A glutamate on one helix of a Bacillaceae acylphosphatase lies under the CDR3 loop of a nanobody, whose CDR2 pairs with a neighbouring target strand.

Target: MGIGLWKEVIDVKRYHAIVSGRVQGVGFRFQAQMNAQTHDLTGWVRNKSNGDVELEIQGDPKNIETFFESLHTLRFPAKIKHIEQNEKEPLPHEKKFVIYH

Starting nanobody: EVQLVESGGGLVQPGGSLRLSCAASGFTVSDYAMAWFRQAPGKEREGVSGINEKYGSTYYADSVKGRFTISSDNAKNTVYLQMNSLRPEDTAVYYCARGSASTYGVFLPEFFDYWGKGTLVTVSS

Here is the predicted structure of the unmutated complex.
């Protein structure tokens, strides 16, 4: 029960989120990628045909908290109205946060 | 004093509906992450749904998405969980919880510092 237990694998979580508001054509996906990279998170982001942005984000839950908080610092005209999220199974070996076009 | 009082549990047949209420006192629900957790016999407590009005976020466990809806009524300082299309595996004690000041969009038990006593939901034929 030595060093391994106090270095217990960081609880890796994965979330799916739908972001609504004025979030397309305003730099949102690029800001999300930057924020994810800054906080060592992996996943992806894409525009949906209904005007929403869809993303998945994976990593340390505390860093995921910071990621969602940081999305609210977007510059005008970007504005988040709502984020709906749910937990997903983590993916092994995901290395990047990718923008899908 | 912070208090959370759940109500609305009961016995219901599969496919039925219930609405749970969490009446809060001692704080304003719209200033904190609020969540429903549940615990079935022999299982660990799991997050069901959450809401953080300050950041405009909602959360649903994958198993309840599309069937359950979380909402709040700020005039009544109350959080609701509308549960539709209930299944036997939804049988559990349901707890209302308030997040800490740093809880924004991740709804895990360790991020919640106040808990109600729970209300029992039984889904059985």
């Amino acid at each position: 029960m030595g060093i391994g237990l106090w270095k217990e694998v960081i609880d890796v979580k994965r979330y799916h989120a739908i972001v609504s508001g004025r979030v397309q054509g305003v730099g949102f996906r690029f800001q999300a990628q930057m924020n994810a990279q800054t906080h060592d998170l992996t996943g992806w982001v894409r525009n949906k045909s209904n005007g929403d942005v869809e993303l998945e984000i994976q990593g340390d839950p505390k860093n995921i908290e910071t990621f969602f908080e940081s999305l609210h610092t977007l510059r005008f005209p970007a504005k988040i109205k709502h984020i709906e999220q749910n937990e997903k199974e983590p993916l092994p070996h995901e290395k990047k946060f990718v923008i899908y076009h | 004093e912070v208090q959370l009082v759940e109500s609305g549990g009961g016995l219901v047949q599969p496919g039925g509906s219930l609405r749970l209420s969490c009446a809060a006192s001692g704080f304003t629900v719209s200033d904190y992450a609020m969540a429903w957790f549940r615990q079935a016999p022999g299982k660990e407590r799991e997050g069901v749904s959450g809401i953080n009005e300050k950041y405009g976020s909602t959360y649903y466990a994958d198993s309840v998405k599309g069937r359950f809806t979380i909402s709040s009524d700020n005039a009544k300082n109350t959080v609701y969980l509308q549960m539709n299309s209930l299944r036997p595996e939804d049988t559990a004690v349901y707890y209302c919880a308030r997040g800490s000041a740093s809880t924004y969009g991740v709804f895990l038990p360790e991020f919640f510092d106040y808990w109600g006593k729970g209300t029992l939901v039984t889904v059985s034929s």

That glutamate is E65, and the strand spans K81 to E87. Numbering is sequential along each chain, not an antibody scheme. All structures and outcomes are computed predictions about the interface, not measurements. Each variant is built on and compared with the incumbent, the best design so far. Mutations are always in the binder.

## Variant 1

In CDR3, S102 grazes target E65, while V106 packs against Y15, I64 and E65. How does S102N/V106K alter the predicted interaction?

Result: It is diminished, and no reliable pose emerges. Lysine's charge probably suits the largely hydrophobic pocket poorly, though S102N may contribute.

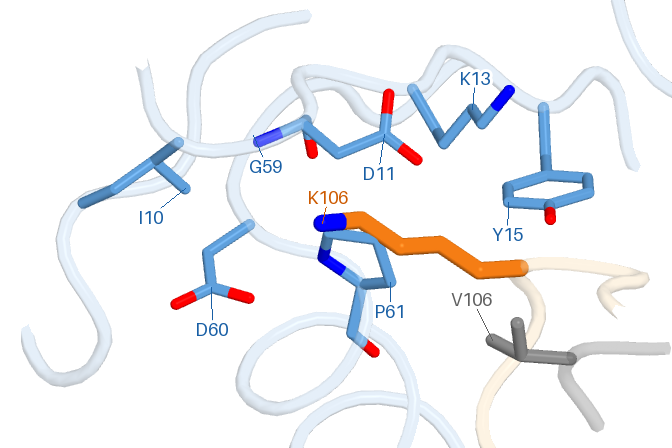
V106K is modelled on the starting pose near K13, Y15 and P61, with the old side chain gray, the new orange and target residues blue. Here and below, any dashes link polar atoms that lie close in one sampled model; the text goes by what most predictions agree on, which may be fewer bonds.

## Variant 2

Y59 in CDR2 lies on target Q85, N86 and E87. G105's backbone hydrogen-bonds to E65 and Q85, beside V106 in its pocket. Would Y59F/G105M/V106I give a stronger or weaker predicted binder?

Result: Stronger, and it becomes the incumbent. F59 keeps the same partners, M105 adds packing on F68 and I83, and I106 also reaches F68. Fuller hydrophobic burial is the likely reason, though no mutation is isolated.

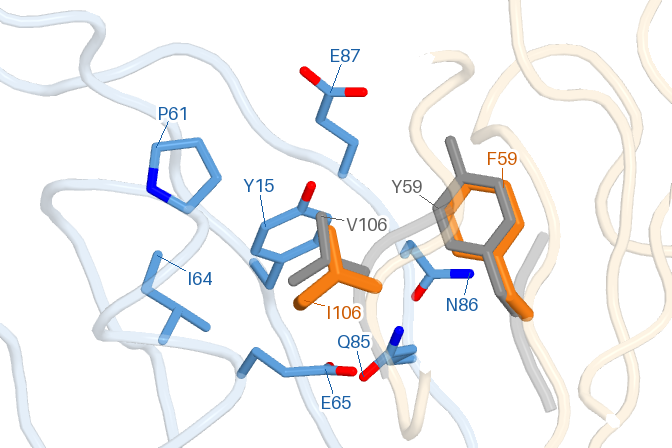
V106I and Y59F are shown with Y15, I64, E65 and Q85 to E87.

## Variant 3

Y55 in CDR2 rests on target H72, while S102 and T103 only brush E65. Is Y55H/S102R/T103R a predicted gain, loss or neutral for binding?

Result: A large loss, with no dependable placement. Arginines might seem to complement the acidic helix, but no contacts remain to explain the result.

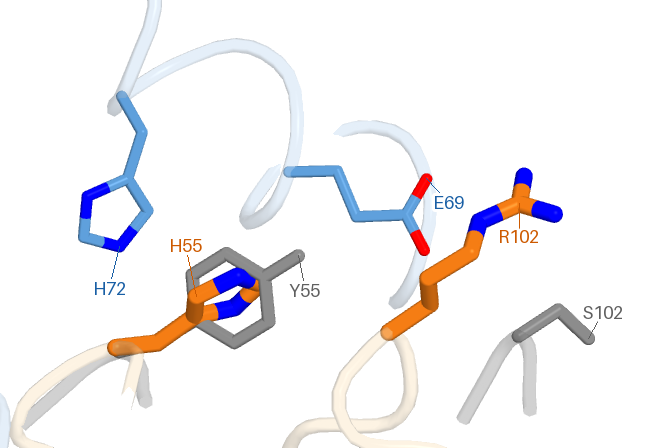
Y55H and S102R are shown with E69 and H72.

## Variant 4

F59 covers target Q85 to E87, S102 skims E65, and Y104 packs and hydrogen-bonds with E65 and E69. Good or bad for predicted binding: F59Y/S102M/Y104T?

Result: Bad. Y59 misses E87, M102 finds no lasting partner, and T104 hardly reaches E65. Threonine is probably too short to replace the ring on the helix.

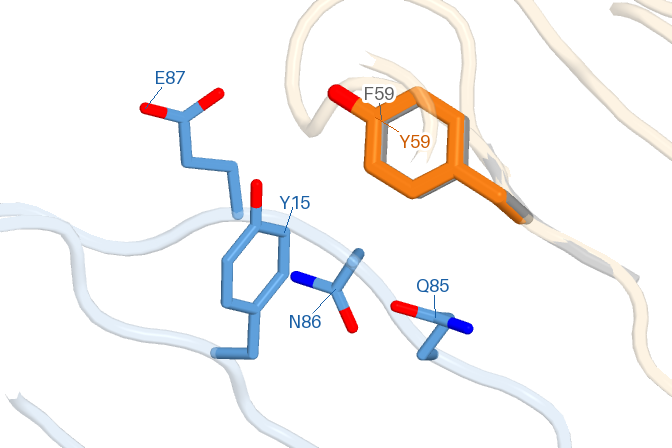
F59Y is shown with Y15 and Q85 to E87.

## Variant 5

Y55 touches target H72, and M105 packs on F68 and I83. How does Y55G/M105G change the modelled interaction?

Result: It is greatly diminished, and the pose becomes uncertain. The starting design docks with G105, so removing both side chains, or Y55's in particular, may be the problem.

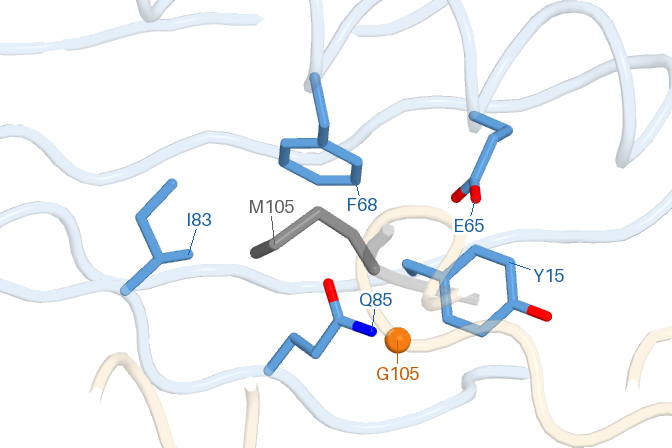
M105G is modelled on the incumbent's pose with Y15, E65, F68, I83 and Q85.

## Variant 6

F59 lies along target Q85 to E87, and T103 grazes E65. Would F59H/T103R be expected to bind more strongly or weakly?

Result: Much more weakly, without a credible pose. Histidine may be too polar for the strand, or arginine too bulky near the helix.

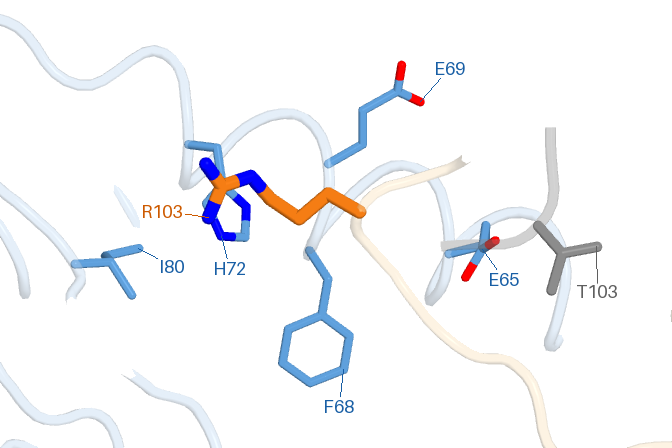
T103R is modelled on the incumbent's pose near E65, F68, E69 and H72.

## Variant 7

Y55 sits against target H72, and F107 in CDR3 scarcely meets Q85. Gain, loss or neutral for predicted binding: Y55D/F107Y?

Result: A large loss, again with no settled placement. Aspartate trades a ring for negative charge near an acidic site, although the added hydroxyl at 107 could also matter.

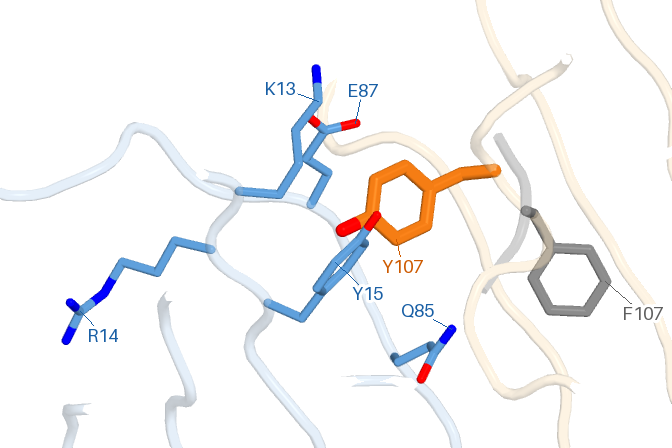
F107Y is modelled on the incumbent's pose near K13, Y15, Q85 and E87.

## Variant 8

S57 in CDR2 lightly touches target H82 and I83, while P109 in CDR3 has no steady partner. Is S57W/P109R good or bad for predicted binding?

Result: Very good, and this is the new incumbent. W57 packs on I83 and Q85, M105 gains E65 and E69, and I106 gains P61, while Y55 leaves H72 and Y104 leaves E65. The broad indole plausibly covers surface serine cannot reach. R109 makes no stable contact but could influence the loop's shape.

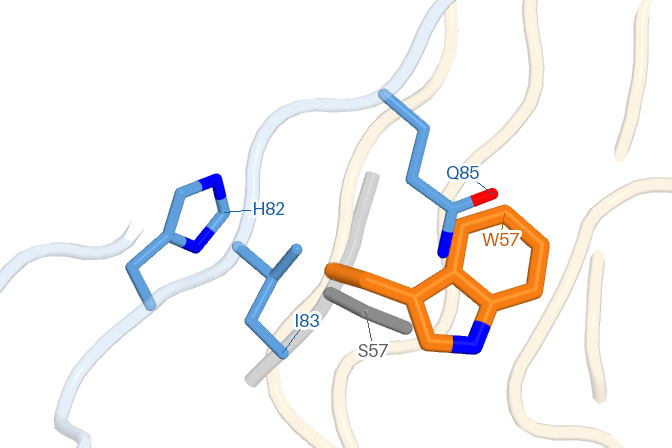
S57W is shown with H82, I83 and Q85.

## Variant 9

S100 in CDR3 holds no lasting contact, and F107's backbone now hydrogen-bonds to target Y15 and Q85. How does S100A/F107Y alter the computed interaction?

Result: It is sharply diminished. A100 stays unengaged, while Y107 loses those bonds and packs on Y15, P61, I64 and E65. Binder D62 also loses its salt bridge to K88. Entering the pocket I106 uses probably distorts the loop.

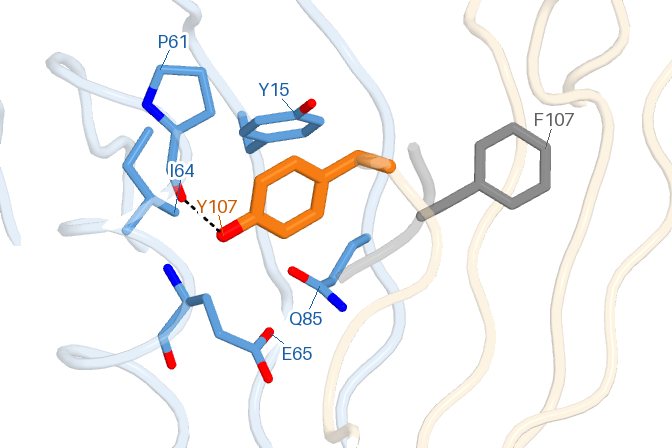
F107Y is shown with Y15, P61, I64, E65 and Q85.

## Variant 10

T58 in CDR2 hydrogen-bonds to target H82 and pairs with the strand. I106 contacts Y15, P61, I64 and F68, and F111 brushes E65. Is T58L/I106S/F111V a stronger or weaker predicted binder?

Result: Far weaker. L58 keeps the pairing but not the H82 hydrogen bond, S106 only hydrogen-bonds to E65, and V111 loses touch. Emptying the hydrophobic pocket is a likely cost.

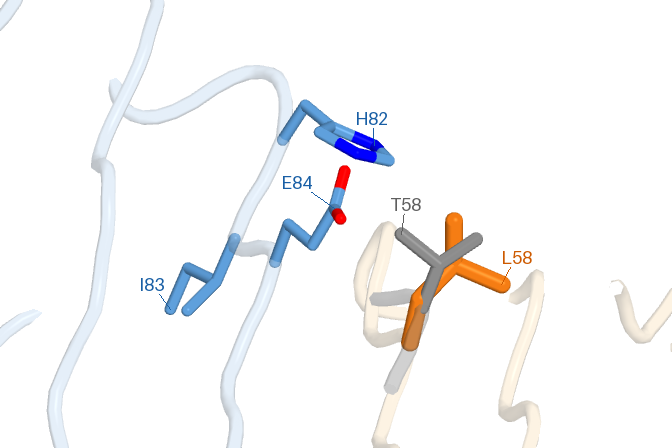
T58L is shown with H82, I83 and E84.

## Variant 11

The backbone of G56 in CDR2 bonds to target H82 and I83, and that of F107 to Y15 and Q85. Would you label G56S/F107L a predicted gain, loss or neutral?

Result: A large loss. S56 adds a hydrogen bond to K81's backbone, but L107 disengages and I106 loses its backbone bond to E65. The phenyl ring may hold CDR3 in shape.

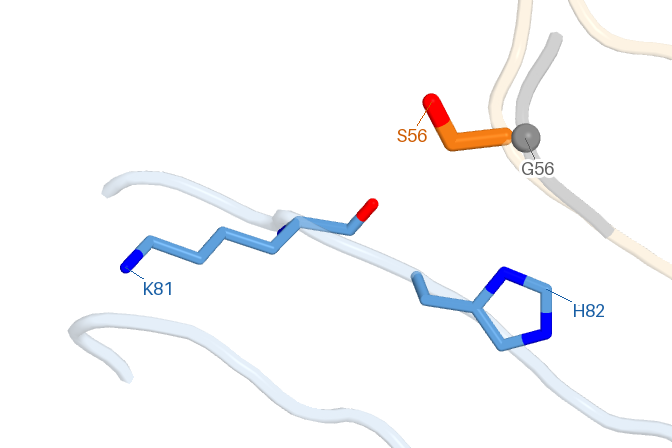
G56S is shown with K81 and H82.

## Variant 12

F59 spans target Q85, N86 and E87. Good or bad for predicted binding: F59L?

Result: Very bad. L59 trades packing on E87 for Y15, the D62 salt bridge breaks, and M105 loses F68 and its bond to E65. Hydrophobicity alone seems insufficient, and a flat ring probably seats the binder better.

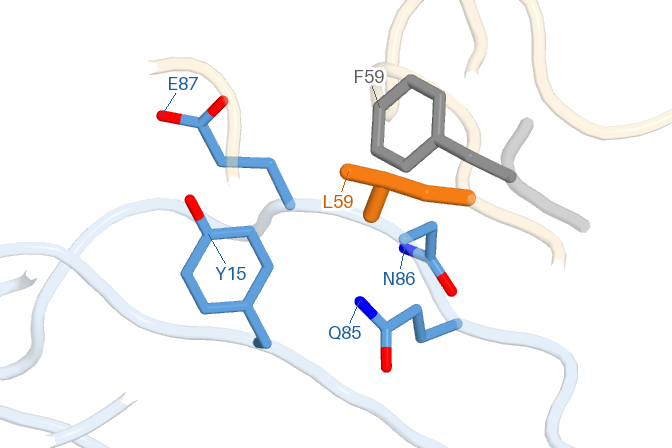
F59L is shown with Y15 and Q85 to E87.

## Variant 13

W57 packs on target I83 and Q85. What does W57E do to the predicted interaction?

Result: It is greatly diminished, leaving no trustworthy pose. Since serine here still allows docking, a charge against nonpolar I83 likely adds to the cost of losing the ring.

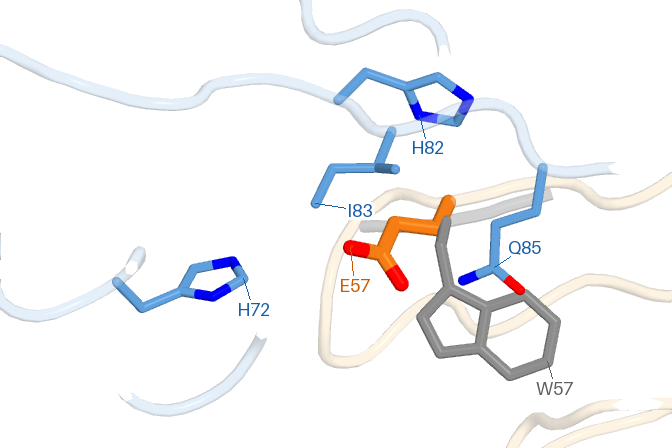
W57E is modelled on the incumbent's pose with H72, H82, I83 and Q85.

## Variant 14

W57 and F59 together cover target I83 and Q85 to E87. Would W57R/F59Q make a stronger or weaker predicted binder?

Result: Far weaker, with no convincing placement. Flexible polar chains presumably cannot replace two rings on the strand.

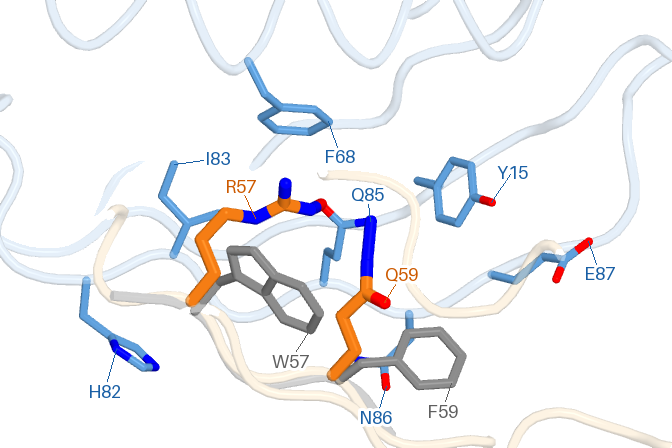
W57R and F59Q are shown with H82, I83 and Q85 to E87.

## Variant 15

L108 in CDR3 leans on target K13 and P61. Is L108P a gain, loss or neutral for modelled binding?

Result: A large loss. P108 has no persistent contact, M105 loses its bond to E65, and W57 leaves Q85. Proline shortens the side chain's reach and probably bends the loop.

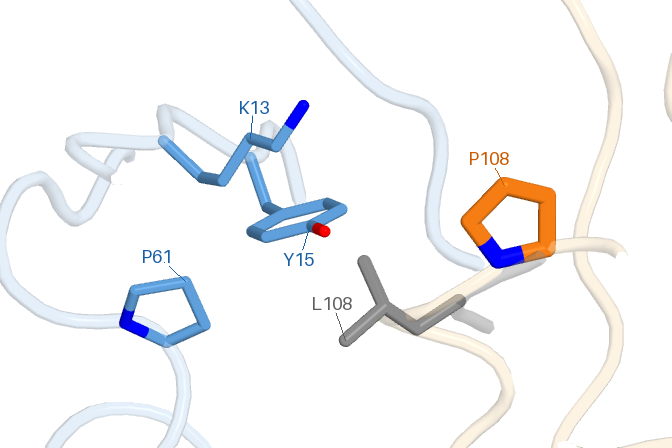
L108P is shown with K13, Y15 and P61.

## Variant 16

W57 covers target I83 and Q85, F59 covers Q85 to E87, and F111 skims E65. Good or bad for predicted binding: W57M/F59N/F111N?

Result: Very bad. M57 retains only I83, N59 only Q85, and N111 nothing steady. Y104 gains helix packing, but that apparently cannot offset reduced strand coverage.

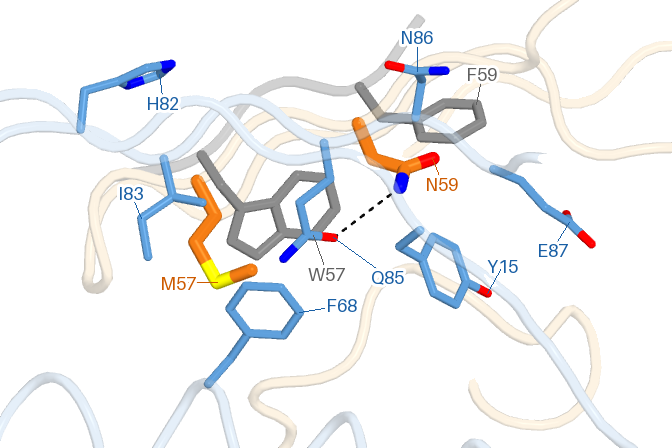
W57M and F59N are shown with H82, I83 and Q85 to E87.

## Variant 17

T103 only grazes target E65. How does T103N alter the predicted interaction?

Result: It is sharply diminished, although N103 grazes E65 too. Y104 gains helix contacts, while W57, Y60 and D62 lose contacts with Q85, E84 and K88. Local contacts do not explain this, but a shifted loop might.

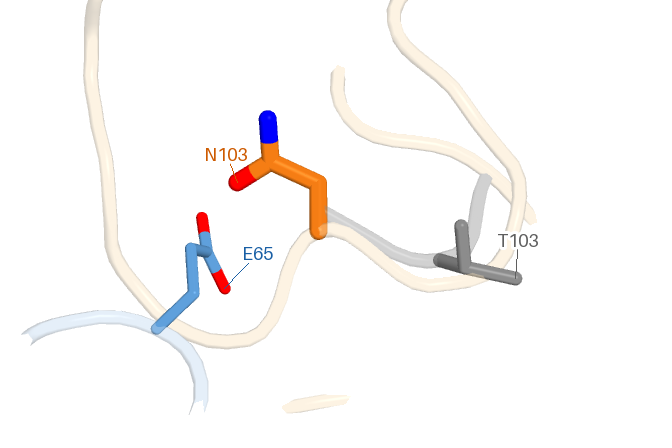
T103N is shown with E65.

## Variant 18

M105 packs on target E65, F68, E69 and H72, with backbone bonds to E65 and Q85. Would M105Y be a stronger or weaker predicted binder?

Result: Stronger, and it becomes the incumbent. Y105 keeps all those partners, and I106 adds packing on E65. A rigid ring probably fits the helix face more snugly than methionine.

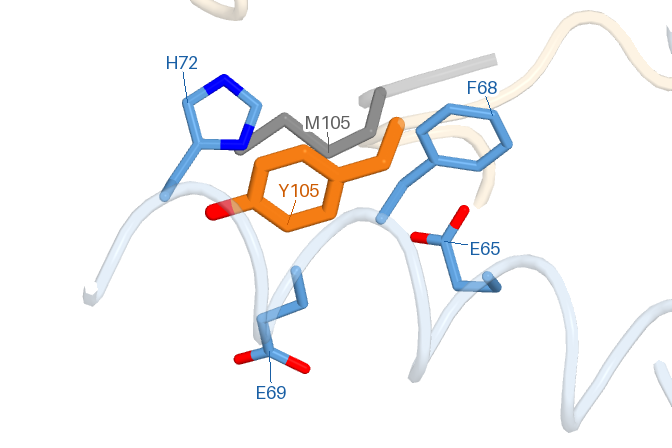
M105Y is shown with E65, F68, E69 and H72.

## The final design

Variant 18 is the overall best, carrying S57W/Y59F/G105Y/V106I/P109R. It has a confidently modelled interface and is predicted to bind far better than the start.

Final sequence: EVQLVESGGGLVQPGGSLRLSCAASGFTVSDYAMAWFRQAPGKEREGVSGINEKYGWTFYADSVKGRFTISSDNAKNTVYLQMNSLRPEDTAVYYCARGSASTYYIFLREFFDYWGKGTLVTVSS

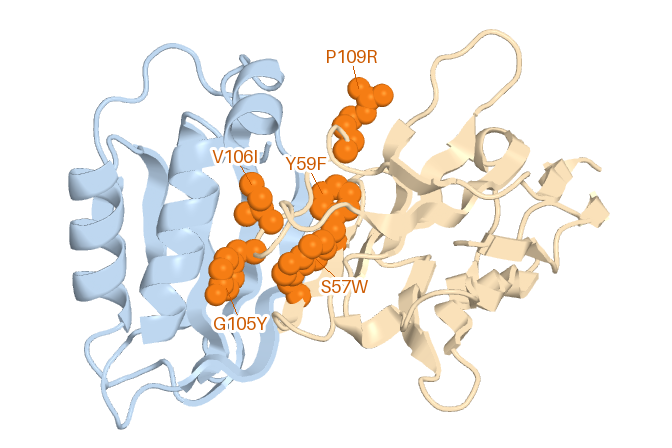
The final complex shows the target in pale blue, the binder in pale orange and the changed side chains as orange spheres.

## What the target wants

Along the target strand, the predictions favor backbone pairing through binder G56, T58 and Y60, with aromatic cover from W57 on I83 and Q85, and from F59 on Q85 to E87. Framework D62 and K65 hydrogen-bond to N86, and D62 forms a salt bridge with K88.

On the helix, they favor tyrosine at binder 105 against F68 and H72, and a branched hydrophobe at 106 among Y15, I64 and F68, both with backbone bonds to E65. F107, L108 and T103 are best kept.

They disfavor charge at 57, leucine at 59, proline at 108 and asparagine at 103. With less certainty, because other mutations came along, they also disfavor polar residues at 59 or 106, arginine at 103 and replacing F107.